Engineer: The target is the UPF0235 protein ThorAB25_04680 from Candidatus Thorarchaeota. The site spans several strands, their neighbouring loops and a little of a helix.

The target sequence is: MDTYNLEPMVNAIWETARGTLLRIIVRPNSKEKNFLAHITPEAILVNLRGPAREGKANSELLKKLSKLLNISTSEISLVAGHKSREKTMLIVGMSAEELTNKLMNVT

The starting minibinder, 78 residues long, is: SEEAERKKEYVEKLLRELKGRGMEGDSQYKNAARELQNAIDDAETDPPSSIIFAYELFAERIEQLIAEVKAAEEAAAQ

Here is the predicted structure of the unmutated complex.
Amino acid sequence: MDTYNLEPMVNAIWETARGTLLRIIVRPNSKEKNFLAHITPEAILVNLRGPAREGKANSELLKKLSKLLNISTSEISLVAGHKSREKTMLIVGMSAEELTNKLMNVT
Amino acid sequence: SEEAERKKEYVEKLLRELKGRGMEGDSQYKNAARELQNAIDDAETDPPSSIIFAYELFAERIEQLIAEVKAAEEAAAQ
């Protein structure tokens, strides 16, 4: 089996008619400087400074993801997981391939 | 709301179809089930329109997964 037959984010990114879904696992209360900690087939792992509380971590996530992808926060929605470290985001106007390429190019 | 409940029930039906096709141990099924649970938990505090949107997105995701499983089953039967 060749590795080129495996998508690096096969279960983390999913295209829909309304945009591309992205699974994120948050590490709250992090002192790490880097936002993007790790890319796995299941999710991207991100470091947030804020507490695990719904409002602060979610606001920080939207801002940092917007900067990482170089798109407006209006293009990003938190679909599910407001109270969870596991979050599902919708990225509007970007295909699964485009999102994957952007994420892989910032590593 | 009644619409949100119907949308949730549809996603649950789709998950049961995946389970019935032997996907219960598959990571894509497990992730979809977890995502539905996260949306259900959000429904305790979020407006119905936001929750309906989430259920609709998850239904689309699961419908496509079912289609992929069906295609794989069809190919294997040939």

Analyst: Every structure and binding outcome here is a prediction, with no measurement behind it. The binder meets the site through helices 2 and 3 and the loop between them. Each round edits the incumbent, the best design so far.

Engineer: Is p.Asn31His bad news for binding?

Analyst: No, the predicted news is neutral. On helix 2, either side chain rests against target Arg23 and hydrogen-bonds to target Glu42. Histidine also packs against that glutamate, to no evident benefit, so Asn31 stays.

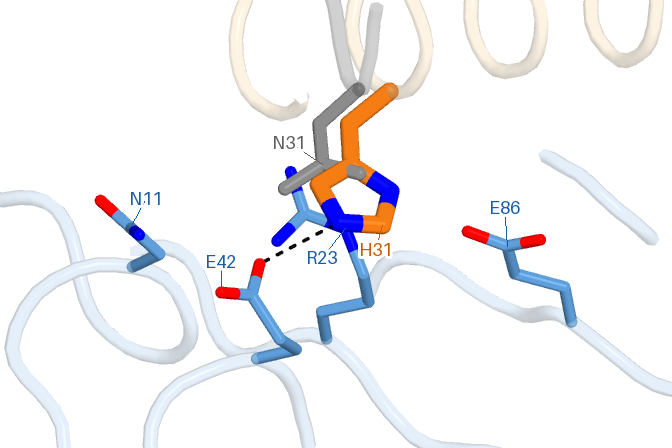
The p.Asn31His edit, with the old side chain gray, the new one orange, and target Asn11, Arg23, Glu42 and Glu86 blue. Dashes in these pictures mark polar contacts in a single prediction; some don't hold up in repeat predictions, and the text doesn't count them.

Engineer: Does p.Arg34Lys leave binding unchanged?

Analyst: Yes, essentially, as modelled. Binder Arg34 forms a salt bridge with target Glu86 but sits near the target's positive Arg23. Lysine loses both interactions and simply leans on Glu86, so the effects may cancel. Arg34 stays.

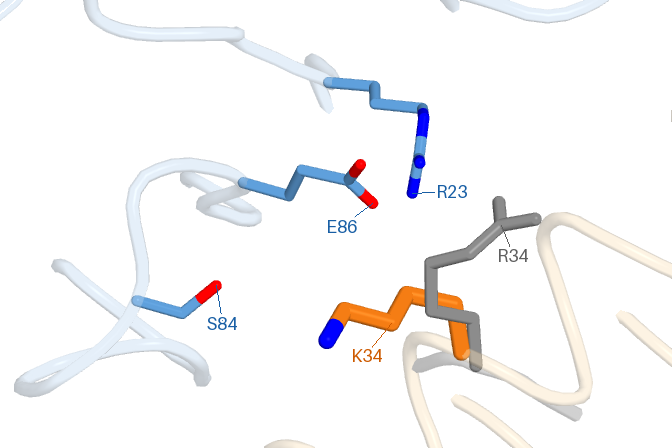
The p.Arg34Lys edit with target Arg23, Ser84 and Glu86.

Engineer: How does p.Arg61Trp affect the bound state?

Analyst: It is predicted to be greatly destabilised. Arg61, on helix 3, lies against target Trp14. The variant has no reliable pose, so contacts cannot explain the loss, though a rigid indole may be too bulky here. The edit is dropped.

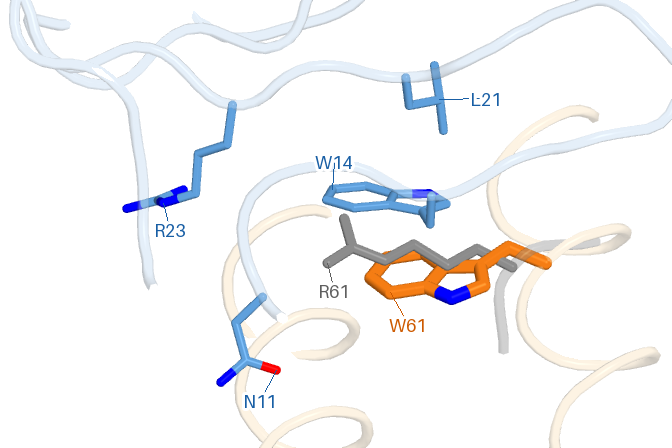
The p.Arg61Trp edit with target Asn11, Trp14, Leu21 and Arg23.

Engineer: Should I prioritize p.Asp46Ser with p.Glu60Ile when choosing binders to make?

Analyst: No, predicted binding falls sharply. In the incumbent, loop residue Asp46 hydrogen-bonds to target His82, while Glu60 grazes target Thr16 and Ala17. The variant cannot be placed with confidence, and neither edit can be blamed alone. Both are dropped.

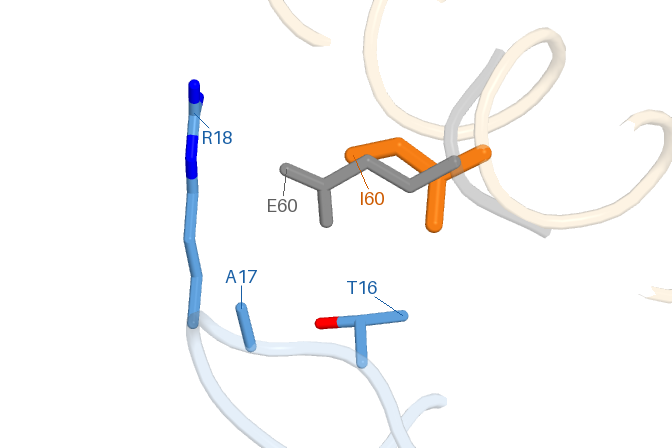
The p.Glu60Ile edit, laid onto the incumbent's pose, with target Thr16, Ala17 and Arg18.

Engineer: Is binding enhanced by p.Glu56Asp?

Analyst: No, computed binding is essentially unaltered. Binder Glu56 packs against target Arg18 and forms a salt bridge with it, whereas the shorter aspartate hardly reaches it. That suggests the bridge contributes little, but the incumbent stands.

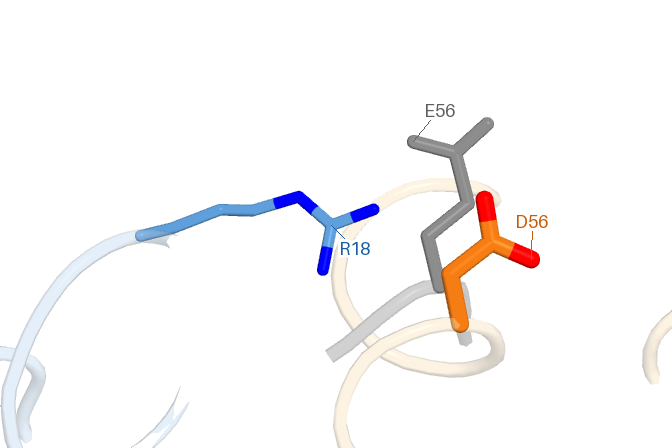
The p.Glu56Asp edit with target Arg18.

Engineer: After p.Asp46Glu, is the binder worse than the incumbent?

Analyst: No, it is predicted to bind better. This loop position trades its hydrogen bond to target His82 for packing against that residue, while binder Asn38 loses its packing with target Ala80. The extra methylene may let the side chain lie more comfortably along the histidine. Glu46 is carried forward.

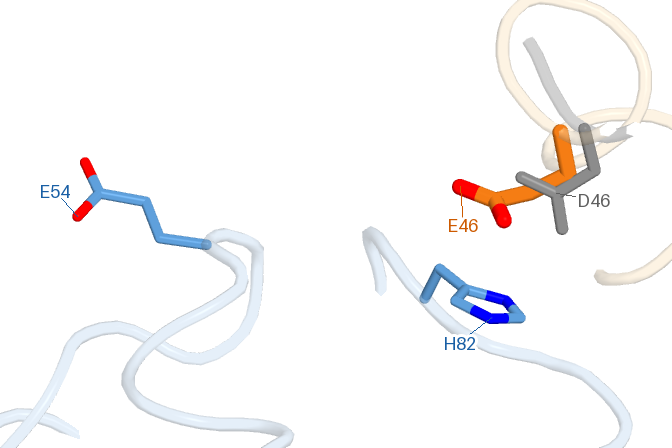
The p.Asp46Glu edit with target Glu54 and His82.

Engineer: Frankly, is p.Phe58Ile bad news?

Analyst: Yes, modelled binding suffers. From helix 3, Phe58 covers target Val79, Ala80 and Thr88, while isoleucine makes no lasting contact. It probably lacks the ring's reach across this strand surface. Elsewhere, binder Arg34 and Asn38 gain packing, but binder Glu35 loses its salt bridge to target Arg23. Phe58 stays.

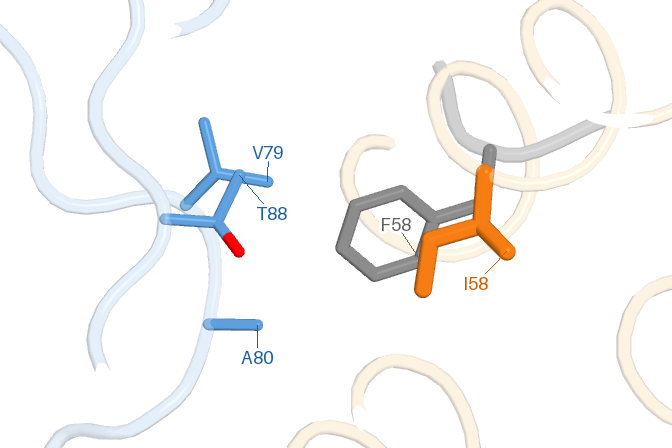
The p.Phe58Ile edit with target Val79, Ala80 and Thr88.

Engineer: Do p.Phe53Leu and p.Glu68Met together leave binding unchanged?

Analyst: No, predicted binding goes up. Binder Leu53 keeps phenylalanine's contact with target Arg18 but loses target Leu90. Binder Met68, like the glutamate, only brushes target Trp14. These contacts don't explain the gain, and the round isolates neither edit. Both join the incumbent.

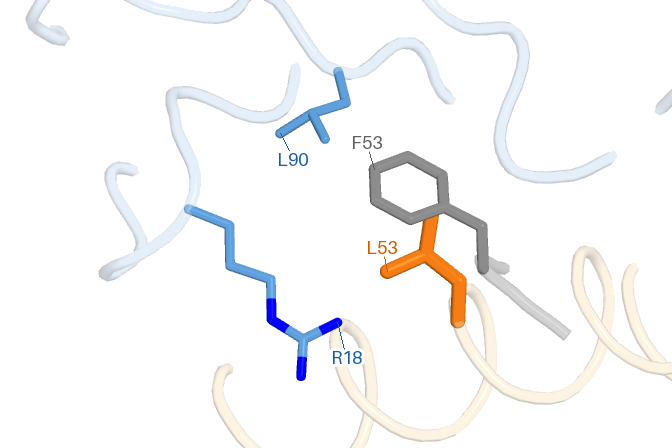
The p.Phe53Leu edit with target Arg18 and Leu90.

Engineer: How would you characterise the impact of p.Ala39Val on the bound state?

Analyst: Its computed stability is about the same. Alanine and valine both merely skim target Ala80 from helix 2, so the added bulk makes no real new contact. Ala39 stays.

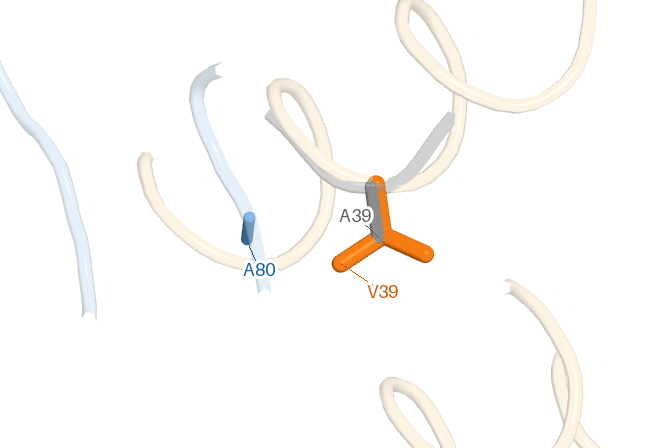
The p.Ala39Val edit with target Ala80.

Engineer: Should I prioritize p.Ser27Arg?

Analyst: There is no particular reason to, as expected binding is much the same. Binder Ser27 sits at the fringe of target Asn11 and Glu42. Arginine packs against that glutamate, but forms no salt bridge despite the opposite charge. Ser27 stays.

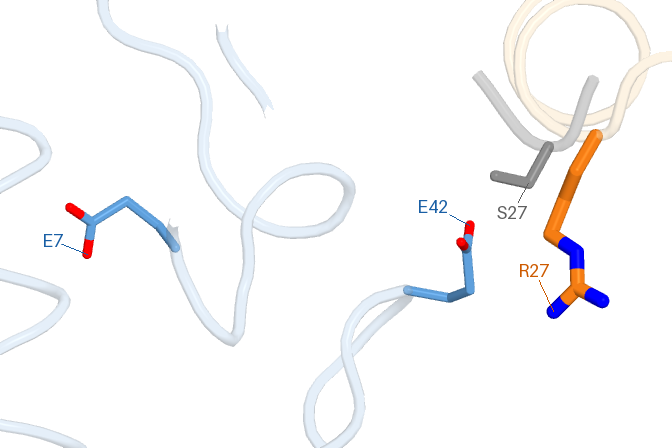
The p.Ser27Arg edit with target Glu7 and Glu42.

Engineer: Is binding enhanced by p.Phe58Met plus p.Glu60Arg?

Analyst: No, it is greatly diminished in the prediction. Binder Met58 gives up the ring's packing and only grazes target Ala80. In this incumbent, Glu60 rests on target Thr16 and hydrogen-bonds to the backbone of target Ala17, while arginine holds no stable contact. Binder Asn38 also loses its hydrogen bond to the target's Glu86 backbone. Either edit or both could be responsible, and neither is kept.

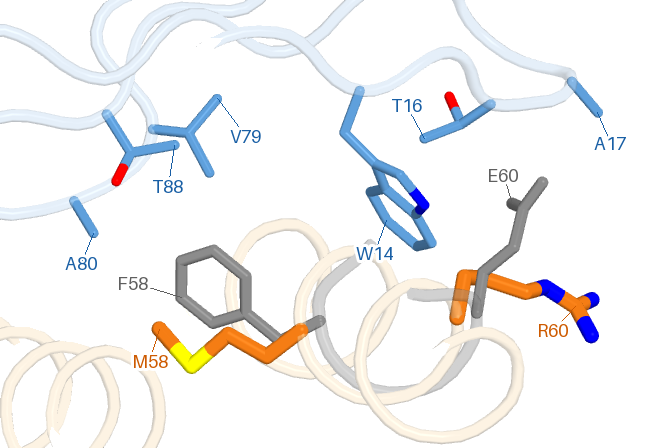
The p.Phe58Met and p.Glu60Arg edits with target Trp14, Thr16, Ala17, Val79, Ala80 and Thr88.

Engineer: With p.Arg61Met, is this a worse binder than the incumbent?

Analyst: No, it is expected to bind better. Binder Arg61 now hydrogen-bonds to the backbone of target Asn11 and lies on target Trp14, but its charge is close to target Arg23. Methionine keeps just the tryptophan contact, and binder Glu35 gains packing with Arg23 and a hydrogen bond to target Thr88. A flexible, neutral chain plausibly relieves repulsion without the bulk of the tryptophan tried earlier. Met61 is carried forward.

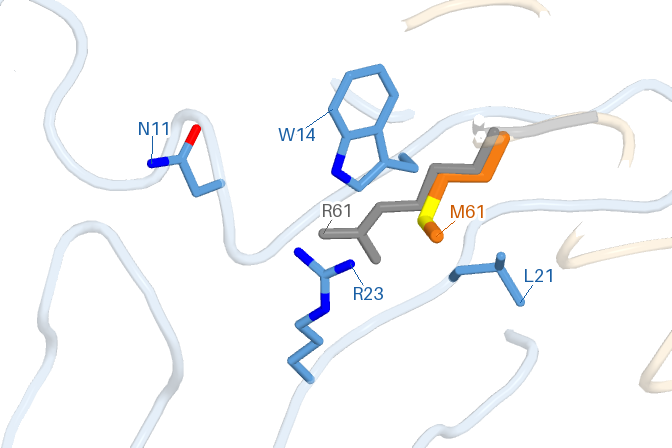
The p.Arg61Met edit with target Asn11, Trp14, Leu21 and Arg23.

Engineer: Is p.Ala54Tyr with p.Glu60Lys bad news for binding?

Analyst: Yes, predicted binding suffers badly. Binder Ala54 sits against target Val79, and binder Glu60 engages target Thr16 and Ala17. Tyrosine might crowd the interface, or lysine might forfeit the backbone bond, but with paired edits and no trustworthy pose these are guesses. The incumbent stands.

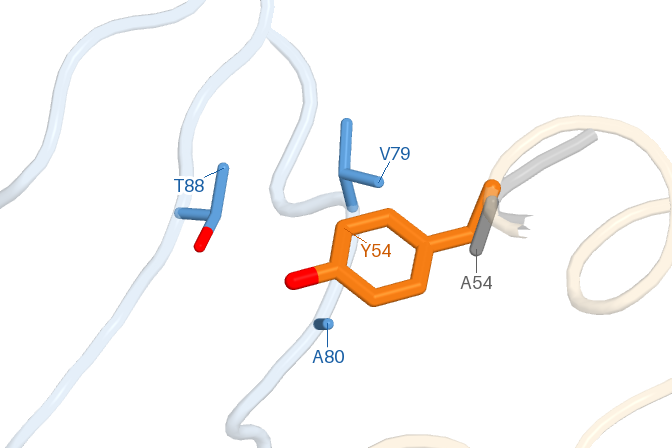
The p.Ala54Tyr edit, laid onto the incumbent's pose, with target Val79, Ala80 and Thr88.

Engineer: Does p.Asp42Tyr leave binding unchanged?

Analyst: No, modelled binding drops steeply. Asp42, on helix 2, hydrogen-bonds to the backbone of target Gly81 and His82, and also bonds to and packs against that histidine's side chain. Tyrosine instead rests on target Ser84. Binder Glu46 picks up a hydrogen bond to His82, but binder Asn31 and Asn38 lose contacts, and binder Arg34 nears target Arg23. A compact carboxylate seems to fit this loop in a way a large ring cannot. Asp42 stays.

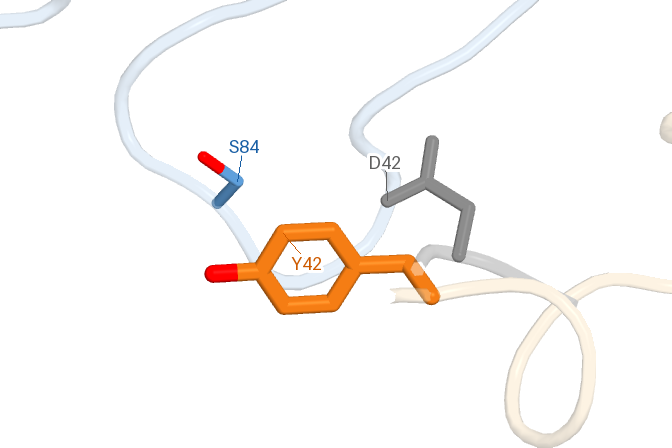
The p.Asp42Tyr edit with target Ser84, the old binder laid onto the new pose.

Engineer: What does p.Arg34Lys do to the bound state of the present incumbent?

Analyst: It is predicted to be essentially unaltered. Lysine again swaps the salt bridge with target Glu86 for packing. This time there is no nearby like charge to relieve, so the bridge itself may be dispensable. Arg34 stays.

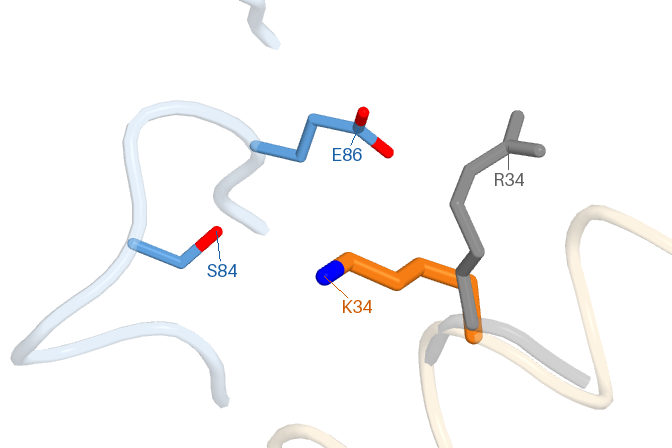
The p.Arg34Lys edit with target Ser84 and Glu86.

Engineer: Does p.Gln28Tyr deserve priority?

Analyst: Not particularly, since computed binding is about the same. Binder Gln28 hydrogen-bonds to target Asn11 and Arg23 and packs against the former. Tyrosine loses those bonds but lies against both Asn11 and target Trp14, apparently an even trade. Gln28 stays.

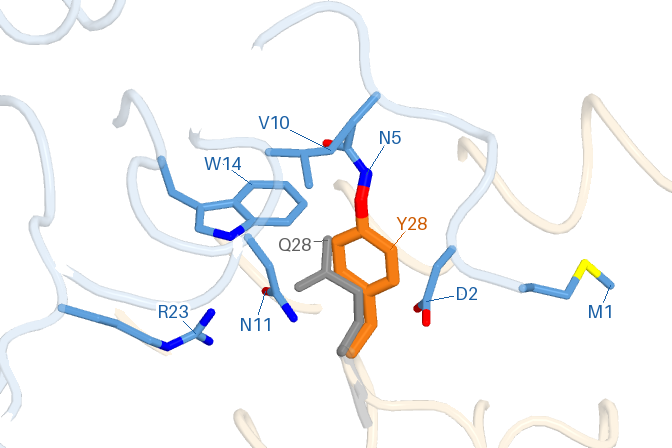
The p.Gln28Tyr edit with target residues including Val10, Asn11, Trp14 and Arg23.

Engineer: Which design comes out best overall?

Analyst: The one carrying p.Asp46Glu, p.Phe53Leu, p.Arg61Met and p.Glu68Met. It is predicted to bind far better than the start, with a confidently modelled interface.

Its sequence is: SEEAERKKEYVEKLLRELKGRGMEGDSQYKNAARELQNAIDDAETEPPSSIILAYELFAEMIEQLIAMVKAAEEAAAQ

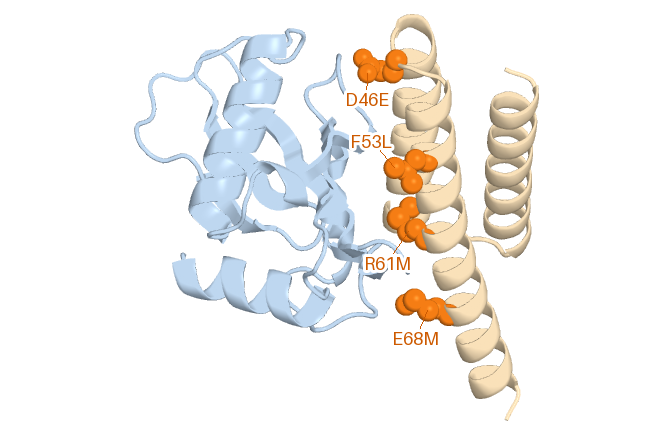
The final complex, with the target pale blue, the binder pale orange and side chains that differ from the start as orange spheres.

Engineer: What does this target want from a binder?

Analyst: The predictions favor a polar helix 2. Binder Asn38 and especially the compact Asp42 supply hydrogen bonds to the target backbone around Gly81, His82 and Glu86. Binder Glu35 and Glu44 pair with target Arg23 and Lys83, respectively. In the binder's loop, glutamate is preferred to aspartate at 46, beside target His82.

On helix 3, they favor mostly nonpolar packing: Ala54, Leu57 and the aromatic Phe58 around target Val79, and a flexible, neutral Met61 with Leu65 on target Trp14. Binder Leu53, on target Arg18, and Met68, which settles against Trp14 in the final model, are supported only as a pair. Binder positions 27, 28, 31, 34, 39 and 56 tolerate the substitutions tried, without gain.

The predictions argue against tyrosine at binder position 42, tryptophan at 61 and giving up the ring at 58. Keeping Glu60 and a small residue at 54 also looks prudent, though that evidence comes only from paired edits.